Client: The target is phosphoglycolate phosphatase from Sphingomonadaceae: MRRRFSRVIVFDLDDTLYLERDYVFSGFKAVGRWAAAALGVSGLGQVMRNRFDAGCRTKIFDDSLRDLGIDAQPATIARMLATYRQHRPEIGLAPDAERFLASRDAATAFAVITDGFLDAQRRKIRALGLYGRGIHMGICTDKWGRDCWKPNPRAFEHVEQLFGRSGGALTYVADNPSKDFTAPRSLGWNTVQIVRPGRIHDYAHRQMVPADRIIETMEQF

The starting nanobody is: QVQLVETGGGLVQAGGSLRLSCVASGGTRIIYEMGWFRQAPGKERDFVAGISLFSGRTYYQDSVKGRFTISRDNAKNTVYLQMNSLKPEDTAVYYCKAYLISPVFADLEEDVWGRGTLVTVSS

The two are predicted to dock like this:
């Protein structure tokens, strides 16, 4: 027996349903605990956070080891990366997103389309408890490889097939106008950009495809 | 700064084989995935094959599945494209691409392209 929904609301994950900086800090904490146990190094997690707070976005692992007088050997960087990507995220939904998911009516389906490393994004979905909060599916685009990340339409077409809906019956809610709205707009979906206070990224210098609407919280949906 | 150099292009008759190589240098430890793209005259640059440098997963465009094989040699910082059963429609400039990774962010990355190597398949 096939359940039918009159509309489908699809969400991005990072800086849409929760603050990505919380994932970053969760990962820094995990790497710091690993460093204390494996290298006898205290304080690495805090050093990485200090560099992030100062605006650093590249070479954070390398530079943080250097701050502590530790040689940034490739093997050490590889283990820090693996620890970061495999850690159990200590993250929670934004309160407005939590309330929005709880308010779903029987005619509406929820889904997720998210880019990023496959296993990391799957861990985020689990840590946020999204299936227990009523999402019908989580689609991590990386399951088809990097070429299928947004703006590639494959994940959006997949959602259309699975729900038997197209065009104006679907909405994509996301944060990144440089990649997120190209595909859903081309398919006739409704598009909503969420600009969360505390978001990591600034897209002002990029060519953008705008959403139909801009909101700051899901209460404005 | 990451640099990519492609080799192995050339002229080959239909049904033949070529092996392309892409050597990465200049801080290669942050490369997430490498791949091959191709551009025929008057066409857009198209994905051909990719390989994740962390998982080893491989990805292929449907038109090349079973004919092309992507592989890697991490010790040499090299990715290969073995192209078998070549057809005139495979004629293109083949570009190596690397996706550089942010250690901490899901979608913050840089792309690096090689200069390309010409493959011509004659009928």
């Amino acid at each position: 027996m096939r359940r039918r929904f009159s509309r489908v609301i699809v969400f991005d994950l990072d800086d849409t349903l929760y603050l990505e900086r919380d994932y970053v800090f969760s990962g820094f904490k995990a790497v710091g605990r690993w460093a204390a146990a494996a290298l006898g190094v205290s304080g690495l997690g805090q050093v990485m956070r200090n560099r992030f707070d100062a605006g650093c976005r590249t070479k954070i692992f390398d530079d943080s080891l250097r701050d502590l007088g530790i040689d940034a050997q490739p093997a050490t960087i590889a283990r820090m990366l693996a620890t970061y990507r495999q850690h159990r995220p200590e993250i929670g939904l934004a309160p407005d997103a939590e309330r929005f998911l709880a308010s779903r009516d029987a005619a509406t389906a929820f889904a997720v389309i998210t880019d990023g490393f496959l296993d990391a994004q799957r861990r985020k979905i689990r840590a946020l408890g999204l299936y227990g909060r009523g999402i019908h599916m989580g689609i991590c685009t990386d399951k088809w490889g990097r070429d299928c990340w947004k703006p590639n339409p494959r994940a959006f077409e997949h959602v259309e097939q699975l729900f038997g809906r197209s065009g104006g019956a679907l909405t994509y809610v996301a944060d990144n106008p440089s990649k997120d709205f190209t595909a859903p707009r081309s398919l006739g979906w409704n598009t909503v950009q969420i600009v969360r206070p505390g978001r990591i990224h600034d897209y002002a210098h990029r060519q953008m495809v705008p959403a139909d609407r801009i909101i700051e919280t899901m209460e404005q949906f | 700064q990451v640099q990519l150099v492609e080799t192995g292009g050339g002229l080959v008759q239909a049904g033949g084989s070529l092996r392309l190589s892409c050597v990465a240098s200049g801080g290669t430890r942050i490369i997430y995935e490498m791949g091959w793209f191709r551009q025929a005259p008057g066409k857009e640059r198209d994905f051909v094959a990719g390989i994740s440098l962390f998982s080893g997963r491989t990805y292929y465009q449907d038109s090349v599945k079973g004919r092309f094989t992507i592989s890697r040699d991490n010790a040499k910082n090299t990715v290969y494209l073995q192209m078998n059963s070549l057809k005139p429609e495979d004629t293109a400039v083949y570009y190596c691409k690397a996706y550089l990774i942010s250690p901490v962010f899901a979608d913050l990355e840089e792309d690096v392209w090689g200069r390309g190597t010409l493959v011509t398949v004659s009928s």

Consultant: All structures and binding effects here are computed predictions, not measurements.

Client: Numbering each chain sequentially, is P103A+E109T an upgrade?

Consultant: Yes, a predicted upgrade, and it becomes the parent sequence. In the binder's CDR3, Pro103 rests against target Phe61, whereas Ala103 makes a backbone hydrogen bond to target Arg85. Neither Glu109 nor Thr109 keeps steady contact. This variant alone cannot show which substitution helps.

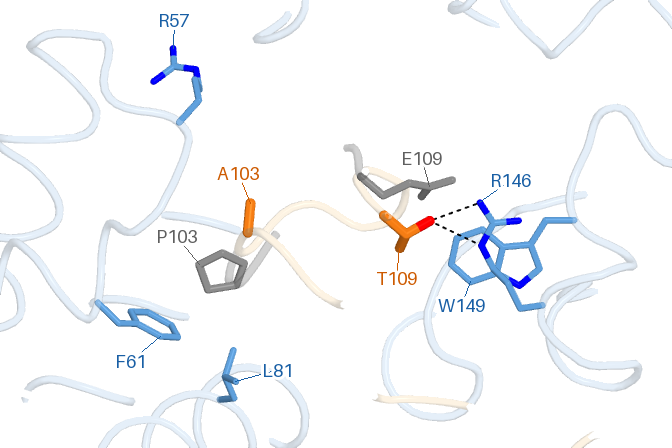
P103A+E109T, with old side chains gray, new ones orange, and target residues including Phe61 and Arg146 blue. Dashes in these pictures mark polar contacts in a single prediction; the text goes by what most predictions agree on, which may be fewer bonds.

Client: Real talk, is Y59P+I101L bad news for binding?

Consultant: Yes, predicted binding suffers. Tyr59 in CDR2 lies across target Lys143, Trp144 and Gly145, while proline reaches only Trp144. Leu101 keeps isoleucine's contact with target Phe117 but trades Arg85 for Leu81, and binder Val104 loses its backbone hydrogen bond to target Tyr84. Losing the broad ring may matter, though either substitution could be responsible.

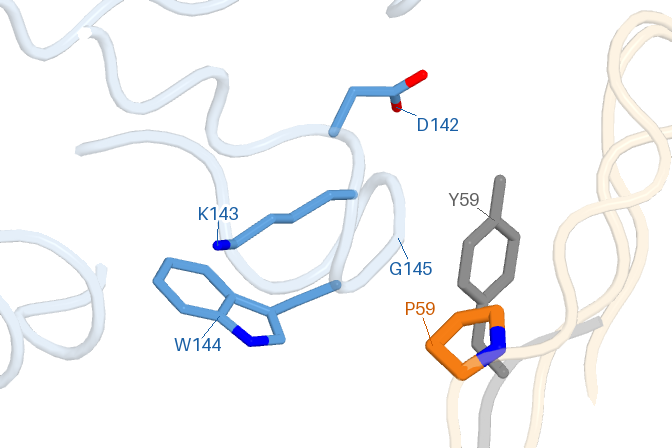
Y59P beside target Lys143, Trp144 and Gly145.

Client: Does R29Y+A106E make this a better or a worse binder?

Consultant: A worse binder, by prediction. Arg29 in CDR1 forms a salt bridge with target Asp62, and binder Ala106 grazes a region containing target Asp14, Glu20 and Asp115. The variant cannot be placed reliably, so I can only infer a cost from removing a charge pair or bringing glutamate near acids.

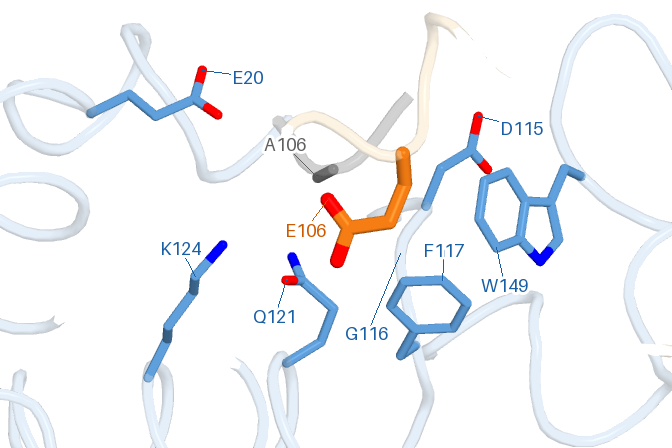
A106E among target Glu20, Asp115, Lys124 and Trp149.

Client: Suppose Y32D+Y99G were present. Would this be a poorer binder?

Consultant: Yes, a poorer one in the model. Binder Tyr32 and Tyr99 lean on target Phe117 and Arg146, respectively. Asp32 instead forms a salt bridge with target Arg85, Gly99 holds no lasting contact, and binder Glu33 loses its hydrogen bond to the target's Arg146 backbone. The new contacts apparently cannot make up for the aromatic packing.

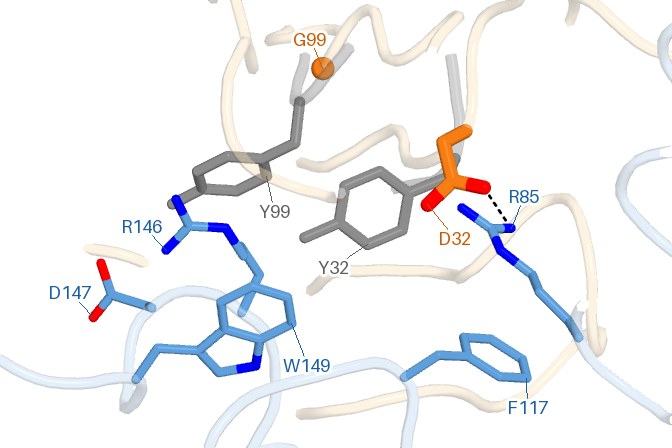
Y32D+Y99G with target Arg85, Phe117 and Arg146.

Client: Is D107G an upgrade?

Consultant: No, a predicted downgrade. Binder Asp107 forms a salt bridge with target Lys179, and glycine offers nothing in its place. That loss is the likely cause, though glycine may also loosen CDR3.

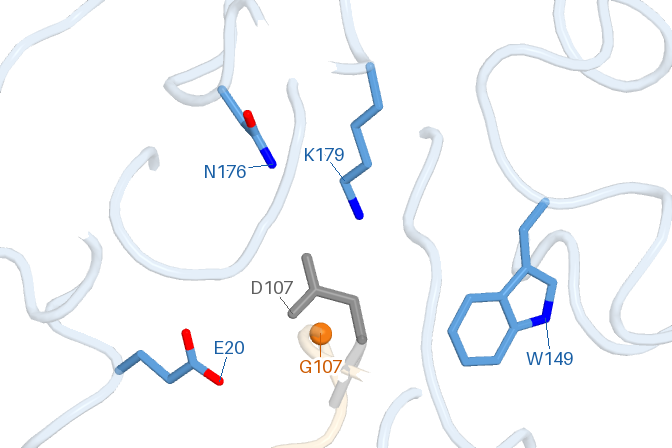
D107G near target Glu20, Trp149 and Lys179.

Client: Is A103P bad news for binding?

Consultant: No, the prediction is neutral, and the parent sequence keeps Ala103. Proline exchanges the backbone hydrogen bond to target Arg85 for contact with Leu81, while neighboring CDR3 residues gain packing. Since undoing P103A costs little, E109T probably accounts for the earlier gain, although its contacts don't explain why.

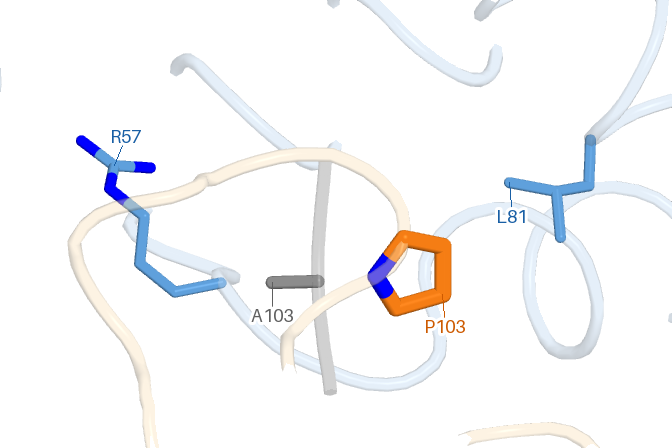
A103P with target Arg57 and Leu81.

Client: Would you judge the binder better or worse with Y32W+Y59V?

Consultant: Far worse, as modelled. In the parent sequence, Tyr32 meets target Phe117 and Tyr59 covers target Lys143 through Gly145. No dependable arrangement emerges for the variant. Tryptophan may be too bulky or valine too short, but their effects cannot be separated.

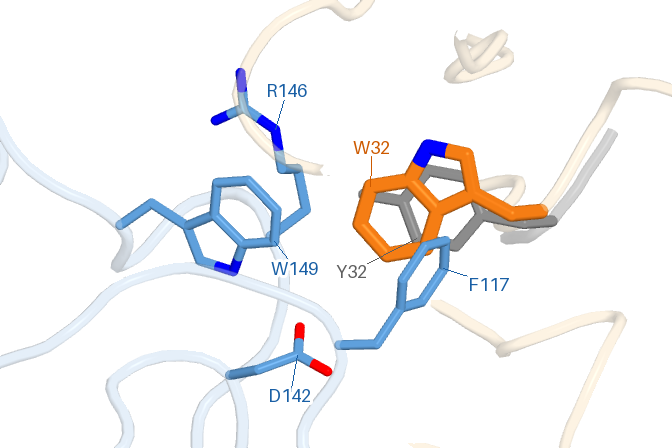
Y32W beside target Phe117, Asp142 and Arg146.

Client: Suppose A103P+D107G were present. Would binding be poorer?

Consultant: Yes, it is expected to be far poorer. The substituted residues normally supply the hydrogen bond to target Arg85 and the salt bridge to Lys179, and the variant's placement is uncertain. The pair fares worse than either substitution alone, suggesting that the loop tolerates proline better while Asp107 anchors it.

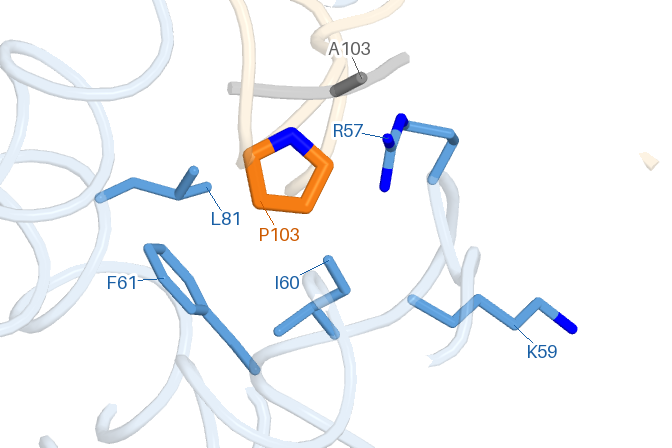
A103P near target Lys59, Phe61 and Leu81.

Client: Is Y59H+Y99R an upgrade?

Consultant: No, a large predicted downgrade, with no trustworthy structure to inspect. Histidine offers less surface than binder Tyr59 to the patch around target Trp144. Replacing binder Tyr99 with arginine could put a positive charge against target Arg146, where the ring sits. Either might explain the loss.

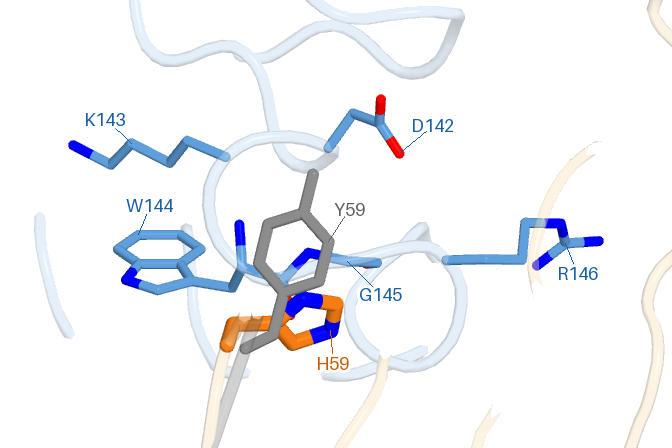
Y59H, with the variant overlaid on the earlier design's pose, beside target Lys143, Trp144 and Gly145.

Client: Real talk, is F105L bad news for binding?

Consultant: No, good news: predicted binding rises, and Leu105 joins the parent sequence. Phe105 in CDR3 contacts target Val24, Phe52, Arg57, Ile200 and His201. Leucine touches just Glu20 and Ile200, but binder Val104 now reaches target Val24 and Phe52. The smaller hydrophobic side chain may let its neighbor settle in.

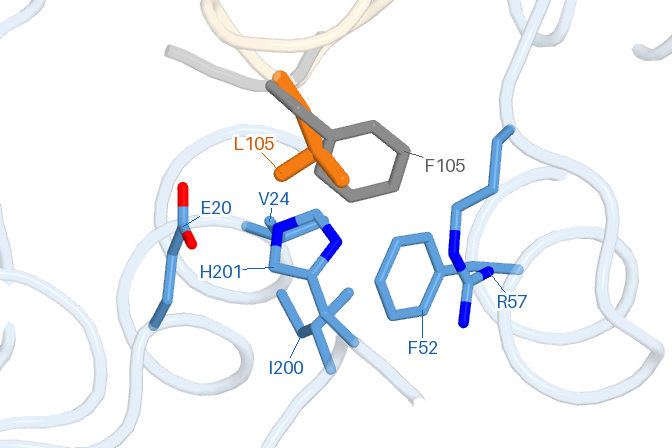
F105L among target Glu20, Val24, Phe52 and Ile200.

Client: Does Y32F+Y59P give a better or a worse binder?

Consultant: A far worse binder, computationally. Binder Tyr32 now lies against target Phe117 and Arg146 and hydrogen-bonds to the latter. Phenylalanine lacks its hydroxyl, while proline removes the Tyr59 ring from target Trp144 and constrains the backbone. Both are plausible costs, but the variant's own contacts are too uncertain to read.

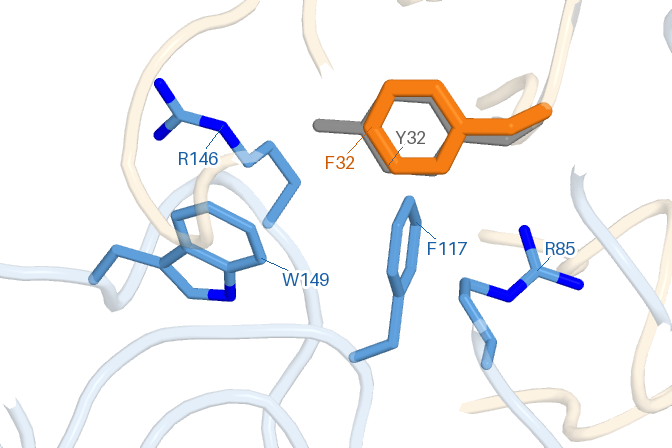
Y32F with target Phe117, Arg146 and Trp149.

Client: Suppose I30S+D107E were present. Would the binder be poorer?

Consultant: Yes, the prediction is poorer. Ile30 in CDR1 nestles against target Ala78 and Leu81, contacts that the small, polar serine loses. Glu107 preserves the salt bridge with target Lys179 but comes close to target Asp14 and Glu20. Lost hydrophobic packing, repulsion of the longer acid, or both could be responsible.

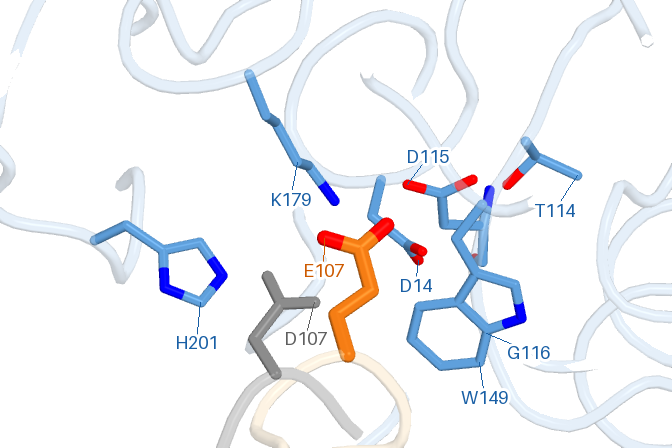
D107E near target Asp14, Asp115 and Lys179.

Client: Is A106Y+L108M an upgrade?

Consultant: Yes, a large predicted upgrade, and both enter the parent sequence. Ala106 only brushes target Gly116 and Trp149. Tyr106 sits against target Phe61 and Leu81 and hydrogen-bonds to the backbone of Ile60 and Phe61, a setting suited to a ring with a polar tip. Leu108 contacts target Arg57, whereas Met108 meets Trp149.

Elsewhere, binder Tyr32 switches its hydrogen bond from target Arg146 to Asp142, and the binder's own Arg57 trades a salt bridge with target Asp119 for a hydrogen bond to the Lys143 backbone. CDR3 appears to rearrange, and neither substitution can take sole credit.

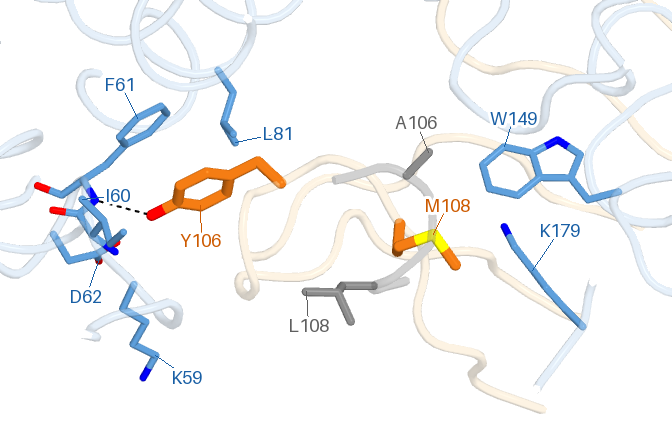
A106Y+L108M, with the old binder overlaid on the new pose, beside target Ile60, Phe61, Leu81 and Trp149.

Client: Is A103V bad news for binding?

Consultant: Yes, modelled binding suffers badly. Binder Ala103 now fits against target Lys59, their backbones hydrogen-bonded. Valine loses this and merely skims target Leu81 and Tyr84. Binder Thr109 also loses its packing against target Arg146, although Asp107 gains a hydrogen bond to target His201. Valine's branched side chain probably obstructs the close backbone approach in this arrangement.

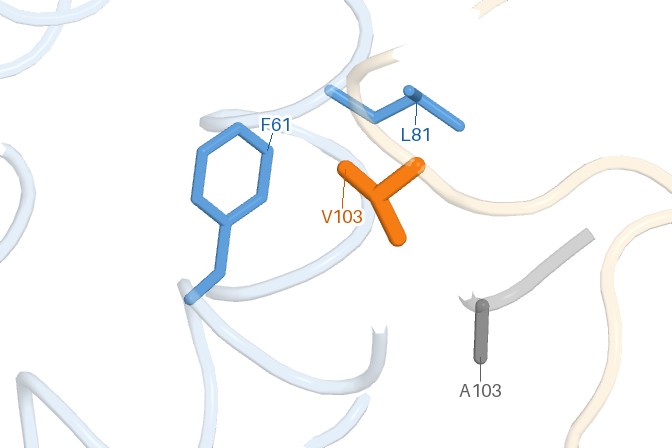
A103V, with the old binder overlaid on the new pose, near target Phe61 and Leu81.

Client: Which design is best overall?

Consultant: The one carrying P103A+F105L+A106Y+L108M+E109T, predicted to bind far better than the start: QVQLVETGGGLVQAGGSLRLSCVASGGTRIIYEMGWFRQAPGKERDFVAGISLFSGRTYYQDSVKGRFTISRDNAKNTVYLQMNSLKPEDTAVYYCKAYLISAVLYDMTEDVWGRGTLVTVSS

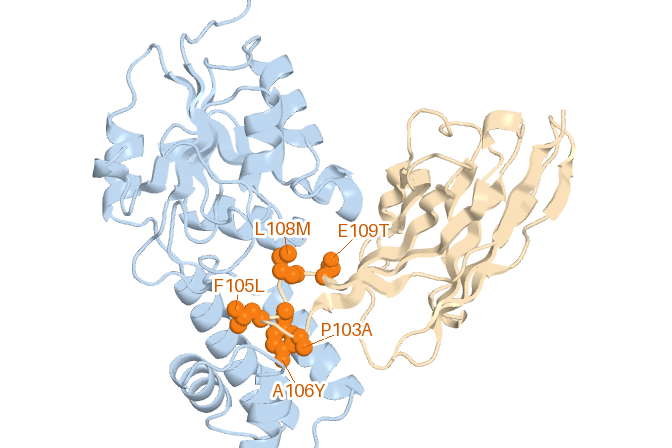
The final complex, with the target pale blue, the binder pale orange, and side chains that differ from the start as orange spheres.

Client: What does this target want from a binder?

Consultant: The predictions favor a CDR3 that hugs the target backbone from Arg57 to Phe61. That means a small alanine at binder position 103, leucine over phenylalanine at 105, and tyrosine at 106 for packing and hydrogen bonding, paired with methionine at 108 against target Trp149. Threonine seems preferable to glutamate at 109, and ends up hydrogen-bonded to target Arg146.

They also favor keeping binder Tyr32, Tyr59 and Tyr99 against target Phe117 and the stretch from Asp142 to Arg146, and hydrophobic Ile30 against target Ala78 and Leu81, though that evidence comes entirely from paired substitutions. Aspartate is preferred at binder position 107, but those comparisons involve a salt bridge to target Lys179 that the final model lacks.

They argue against valine at 103, glycine at 107 and replacing those tyrosines, and more tentatively against extending acidic side chains toward target Asp14 and Glu20 or aiming a positive charge at target Arg146.